# Designing a minibinder against RsbW

The target is the serine/threonine-protein kinase RsbW from Actinomycetes. Its site is largely helical, with acidic side chains beside a hydrophobic patch. The binder is a helical miniprotein of 94 residues. All structures and effects here come from comparing computer predictions of the interface, and none is measured.

Target sequence: MSVSHQEPQSGESENALAGVELRMSADPTQLSIVRAVAADIAMRQDFDLDSIEDLKLAVDEACSTLISLATRGAVLSAHFVVVDGSVRVSTKVGSRRSAPPDRESFGWRVLSALVDSVTTWVAPQPGEGDYEVHIDLVKRSVGTVNA

Starting binder: SSEKISLEELRKLAKINPEERALMILESMEEDETDEDLEARLEDLKDVALEKFRRVARRVTKYDEEKAEKIVKDFKKDVEEIMEKVKEMRKERN

Co-folded model of the target and the binder:
């Protein structure tokens, strides 16, 4: 978790919204760190225990999927932003594949079941044969009782 | 949502080609891992996979714990087959 002095100002940039970005090697040994950060952010947003666990496992699954698509040496990015009581997670990795994750896979079904919204998209990167694969998640506190 | 799935569809989607999955696990292994280290890693992978599947099963069964655990038991057999294939393939590599 990072503490930022850069508060969003009216009319400047949405990129200055408070958030946490993890950048790590696209390697399964890094998944425990991503899970820990997801849990901490959800706890700070007063998500109930089931929602915290849902987010942890959804982020694990999204990152696992991206790792399986990653080029050797690629960097996995997970960017967490809190908006209106929801946690939004943007994950991405460099890949030689242009096809998005298989929406019929078990992993995709896990994502769809655990979060309120999941989308995926692929963008070309500069350079021949390279792409950036994205998975974006939204978990709301719908099952959370307001304080 | 049009993404609701039945118990039968969930069970079909959970099936994985054990040989392909086992090979992927082996390709990610360090050459110097002991059999004990491999066993520990396989147990961790299994526990995470089962917990993900368990949460989906609970939702599909509307939190009927007994029914959900029956579904998880079937998935567990598949995961254990994958783990056995990994061990078998490692032996052939050595």
């Amino acid at each position: 978790m990072s503490v930022s002095h850069q508060e969003p100002q009216s009319g400047e940039s949405e990129n200055a919204l408070a958030g946490v970005e993890l950048r790590m090697s696209a390697d399964p040994t890094q998944l425990s760190i991503v899970r820990a950060v997801a849990a901490d952010i959800a706890m700070r947003q007063d998500f109930d225990l089931d929602s915290i666990e849902d987010l942890k496992l959804a982020v694990d699954e999204a990152c696992s999927t991206l790792i399986s698509l990653a080029t050797r040496g690629a960097v996995l990015s997970a960017h967490f932003v809190v908006v209106d009581g929801s946690v939004r997670v943007s994950t991405k990795v460099g890949s030689r594949r242009s096809a998005p994750p298989d929406r019929e896979s078990f992993g995709w079904r896990v994502l769809s079941a655990l979060v309120d919204s999941v989308t995926t998209w692929v963008a070309p990167q500069p350079g021949e044969g390279d792409y950036e694969v994205h998975i974006d998640l939204v978990k709301r506190s719908v099952g959370t009782v307001n304080a | 949502s049009s993404e609701k799935i039945s118990l039968e569809e969930l069970r079909k989607l959970a099936k994985i080609n054990p040989e392909e999955r086992a090979l992927m696990i082996l390709e990610s292994m360090e050459e110097d891992e002991t059999d004990e280290d491999l066993e520990a890693r396989l147990e961790d992978l299994k526990d995470v996979a089962l917990e993900k599947f368990r949460r989906v099963a609970r939702r599909v069964t509307k939190y009927d714990e007994e029914k959900a655990e029956k579904i998880v038991k079937d998935f567990k057999k598949d995961v254990e087959e994958i783990m056995e294939k990994v061990k078998e393939m490692r032996k052939e590599r050595n």

At the start, the binder's second helix supplies most of the interface. Its K52, R55 and R59 form salt bridges with target carboxylates, while F53 and V56 meet the hydrophobic patch. Edits always name binder residues, and each variant is compared with the working design, the best so far.

## 1. A14L

Binder A14, in helix 1, has no stable target contact. With leucine, predicted affinity falls, and the edit is dropped. The variant cannot be placed reliably, so crowding by the larger side chain is only a guess.

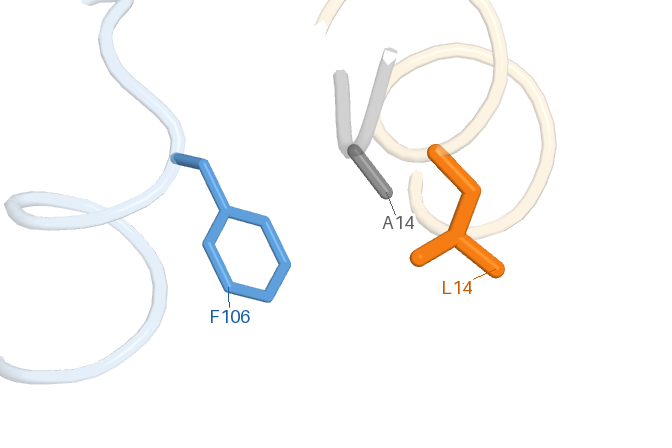
A14L beside target F106, with the old side chain gray, the new one orange and the target residue blue. The close-ups each come from a single predicted structure, whose polar contacts are dashed; a bond that most other predictions lack is treated as absent in the text.

## 2. A14G+M24R+A49D

None of the original residues, in helices 1 and 2, consistently touches the target. The variant scores below the working design and is discarded. Its pose is uncertain, and contacts offer no explanation.

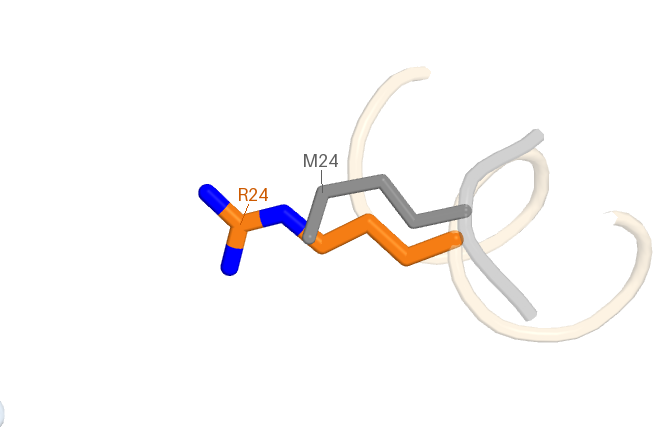
M24R, overlaid on the earlier pose, with no target residue close enough to draw.

## 3. E3H+F53M

Binder loop residue E3 grazes target S112, and binder F53 rests on target F106. Predicted affinity rises, and this becomes the working design.

M53 keeps the F106 contact, H3 has no lasting partner, and binder V56 leaves target A113. Flexible methionine may fit the aromatic ring better, but either edit could be responsible.

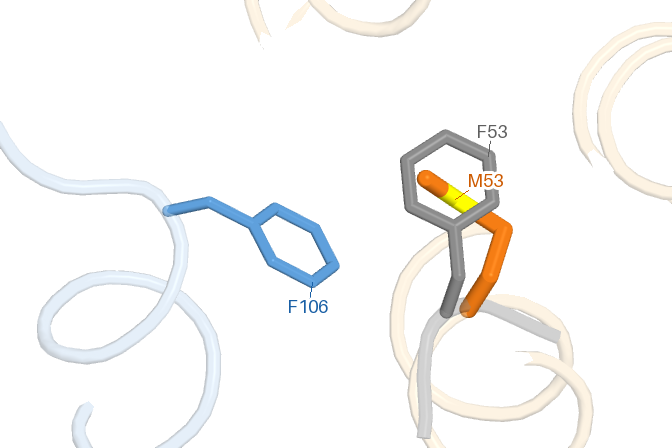
F53M beside target F106.

## 4. L23E+R59K

Binder L23 makes no regular contact, while R59 pairs with target D54 and lies against A113. The modelled interaction gets weaker, so neither edit stays.

K59 retains the salt bridge but loses A113 and sits near the target's positive K139. That repulsion may outweigh a new bridge from binder E9 to target R109, although E23, still unengaged, could also disturb helix 1.

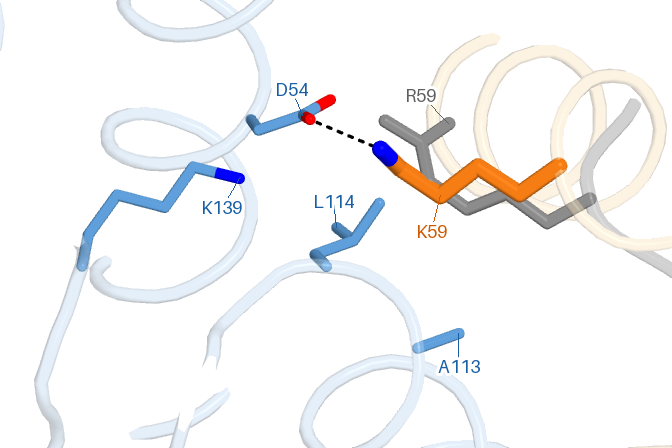
R59K with target D54, A113, L114 and K139.

## 5. L10K+V56D

Binder L10 brushes target F106, and binder V56 sits against target V110. The pair is predicted to weaken binding greatly and is rejected. No dependable pose emerges. Both edits bring charge to a hydrophobic patch, where shedding water is probably costly.

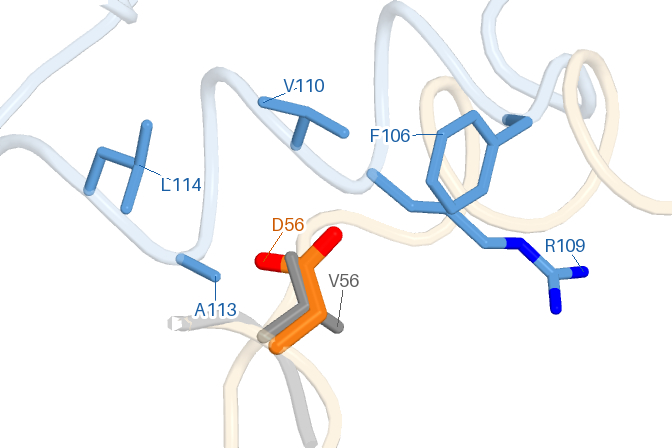
V56D, overlaid on the earlier pose, with target F106, R109, V110, A113 and L114.

## 6. E27N+R58E

Neither E27 in helix 1 nor R58 in helix 2 holds a target contact. Predicted affinity falls, and the working design stands.

The replacements find no partners, and binder R55 loses its hydrogen bond to the backbone of target D50. Reversing a positive charge near an acidic surface may be unfavorable.

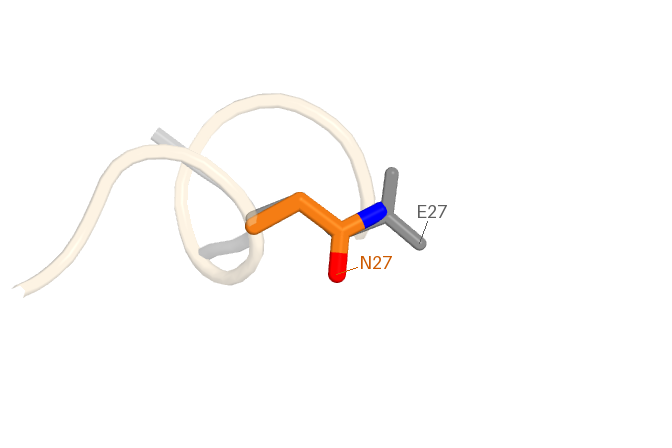
E27N, with the old binder overlaid on the new pose and no target residue within drawing range.

## 7. N17Q

Binder N17, in helix 1, lacks a steady partner. With glutamine the modelled interaction gets much stronger, and the edit is carried forward.

Q17 hydrogen-bonds to target E61. Binder A14 now meets target F106, and binder R21 forms a salt bridge with target E61 while touching S64. In this setting, the extra methylene apparently brings the amide within reach and helps seat helix 1.

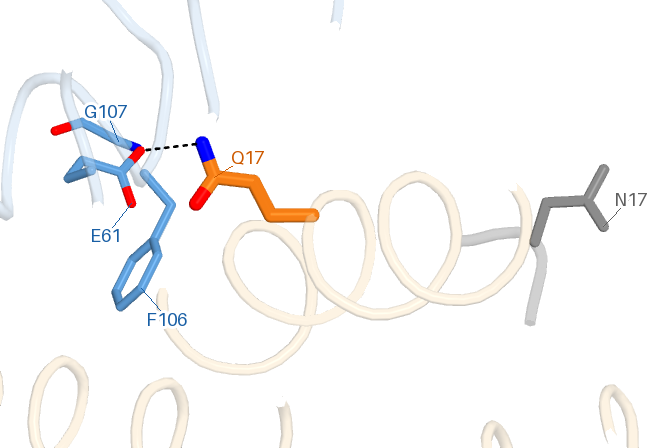
N17Q with target E61, F106 and G107, the old binder overlaid on the new pose.

## 8. A14G+K85E+R90W

Binder A14 lies against target F106, while K85 and R90, in helix 3, are outside the interface. This variant scores far below the working design and is set aside.

G14 only skims F106, and binder L13 loses that ring. Binder R21 shifts from target E61 to D60, near the like charge of target R35. Glycine probably loosens packing and the helix, though the other edits may contribute.

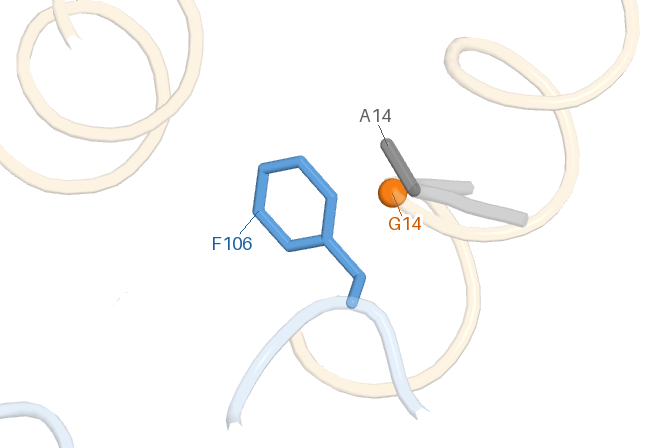
A14G beside target F106.

## 9. M53L+R55Y

Binder M53 touches target F106. R55 bridges to target D54, hydrogen-bonds to the D50 backbone and lies along E53 and L114. Predicted affinity falls sharply, and both edits are dropped.

The pose is unresolved. Tyrosine cannot replace arginine's salt bridge, a plausible cause, but the leucine's share is unknown.

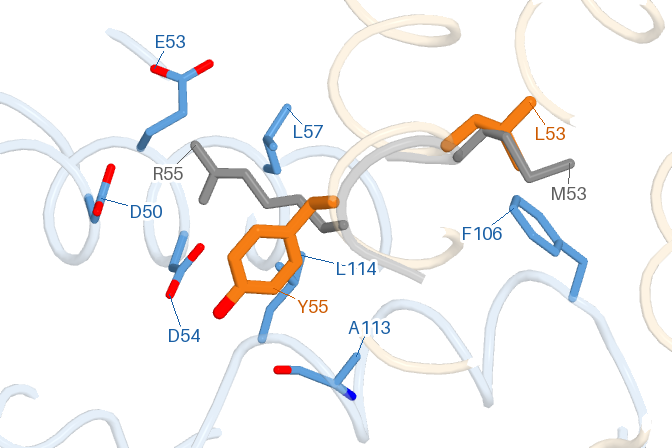
M53L+R55Y, overlaid on the earlier pose, with target residues including D50, D54 and F106.

## 10. I5V+D44N

Binder loop residue I5 leans on target R109, and D44, in helix 2, forms a salt bridge with target R35. The modelled interaction gets much weaker, so the working design is unchanged.

There is no trustworthy pose to inspect. Either the lost charge pair or the smaller loop side chain could matter.

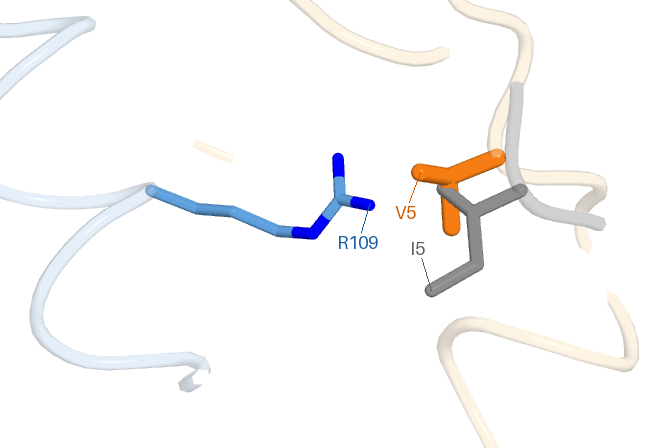
I5V, overlaid on the earlier pose, beside target R109.

## 11. E27N

Binder E27 still has no persistent target contact. Predicted affinity is essentially unchanged, and the edit is not kept. N27 is equally unengaged. This points toward R58E as the liability in variant 6, although the background has since changed.

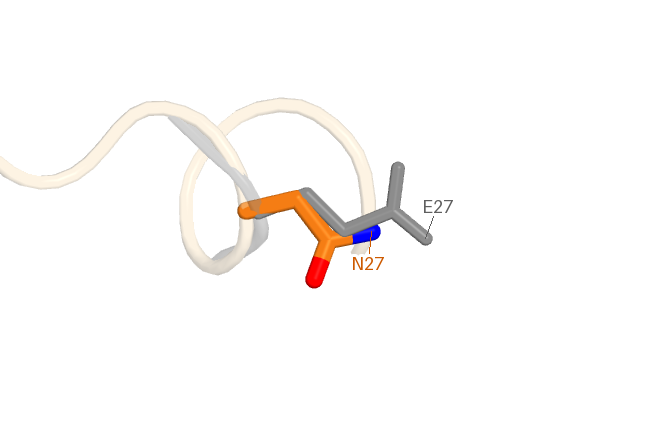
E27N, with no target residue near enough to show.

## 12. Q17S

Binder Q17 donates a hydrogen bond to target E61. Serine is predicted to weaken binding, so glutamine stays. S17 holds no target contact, probably because its hydroxyl cannot reach the carboxylate.

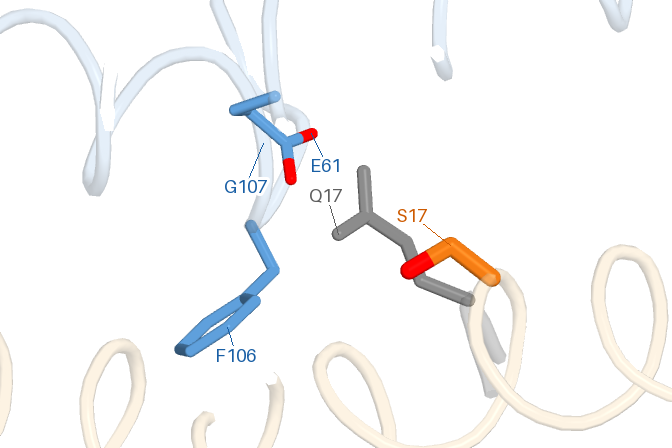
Q17S with target E61, F106 and G107.

## 13. L13Q+R59L

Binder L13 covers target S105 and F106, while binder R59 touches target A113 and hydrogen-bonds to its backbone. Predicted affinity falls steeply, and the variant is discarded.

Q13 keeps only F106, and L59 scarcely reaches A113. Binder R55 loses target D50 and E53, and binder V56 loses F106. Polar glutamine likely suits this patch poorly, and leucine's side chain cannot donate a hydrogen bond, so either edit may hurt.

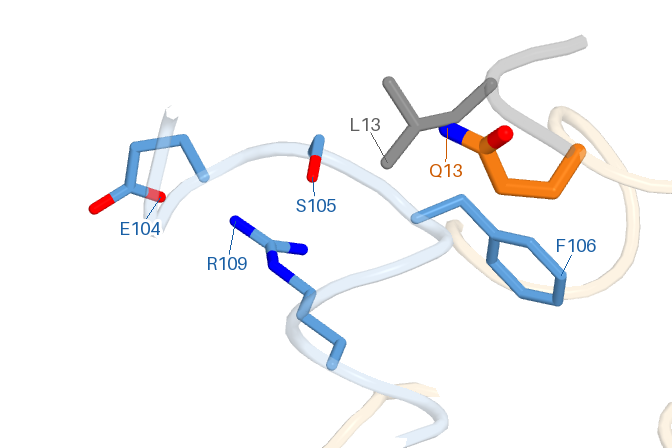
L13Q with target E104, S105, F106 and R109.

## 14. H3K+Q17N+P18V

Binder H3 lightly touches target R109, binder Q17 bonds to target E61, and neighboring P18 has no stable partner. The variant scores above the working design and replaces it.

N17 now bonds to E61 and contacts target F106, neither of which it did at the start. K3 remains marginal and V18 unengaged, while binder M24 and R41 gain target P28 and T29, respectively. Removing proline may let helix 1 settle so that the shorter amide reaches, but no edit is isolated.

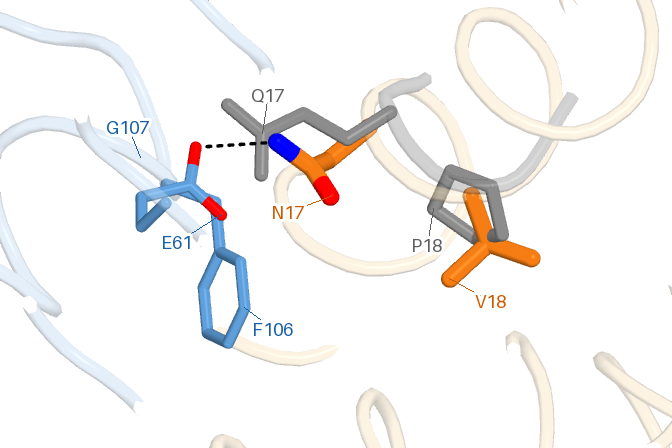
Q17N+P18V with target E61, F106 and G107.

## 15. I5V

Binder I5 still rests against target R109. The variant scores about level with the working design, which is retained. V5 preserves the contact, so the extra methyl group seems dispensable. That makes D44N the likelier cause of the loss in variant 10.

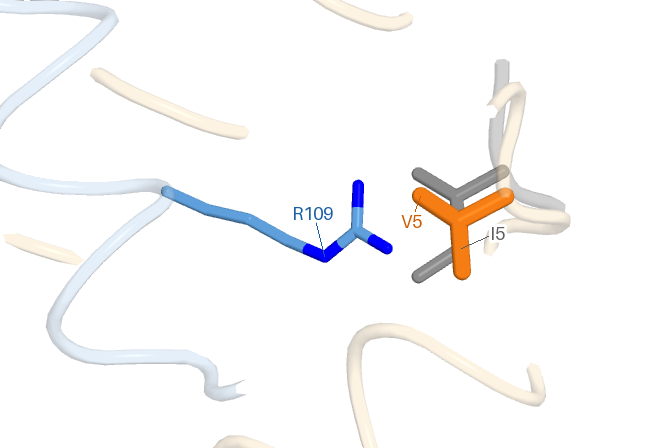
I5V beside target R109.

## 16. D44L

Binder D44 pairs with target R35. The modelled interaction gets weaker, and aspartate stays.

L44 only grazes R35, binder V48 loses that arginine, and binder R41 loses target T29. The salt bridge probably anchors this end of helix 2, consistent with variant 10.

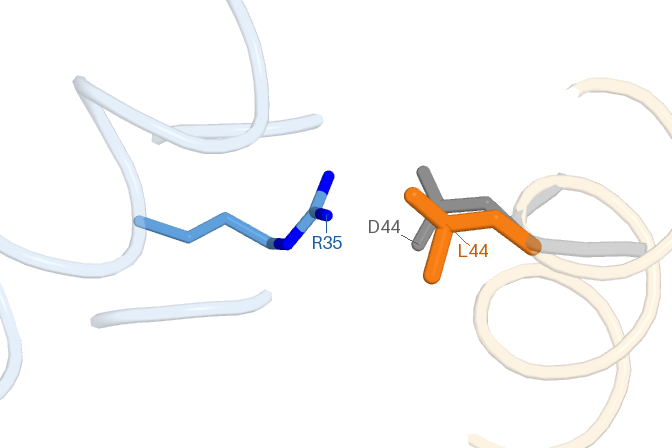
D44L beside target R35.

## The resulting design

Variant 14 is the best overall, with predicted affinity far above the start and a confidently modelled interface. Its net edits are E3K+P18V+F53M, since position 17 returns to asparagine.

Final binder: SSKKISLEELRKLAKINVEERALMILESMEEDETDEDLEARLEDLKDVALEKMRRVARRVTKYDEEKAEKIVKDFKKDVEEIMEKVKEMRKERN

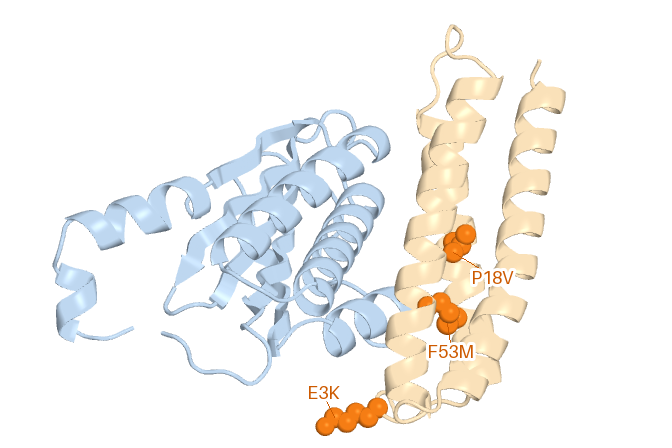
The final complex, with the target pale blue, the binder pale orange and side chains that differ from the start as orange spheres.

## What RsbW wants from a binder

The predictions favor nonpolar side chains around target F106 and V110: leucines at binder positions 10 and 13, alanine at 14, methionine at 53 and valine at 56. Much of this evidence comes from combined edits.

Facing the acidic surface, they favor positive charges and hydrogen-bond donors. Binder K52 pairs with target D60 and E61, and binder R55 with target D50 and D54. Binder R21 and a well-placed amide at 17 also engage E61. Elsewhere, the favored choices are aspartate at 44 for target R35 and arginine at 59 for the backbone of target A113.

The models argue against adding charge at binder positions 10 and 56, changing the size of A14, using serine at 17 or neutralizing D44. Variants replacing binder R55, R58 or R59 also score lower, though always alongside another edit.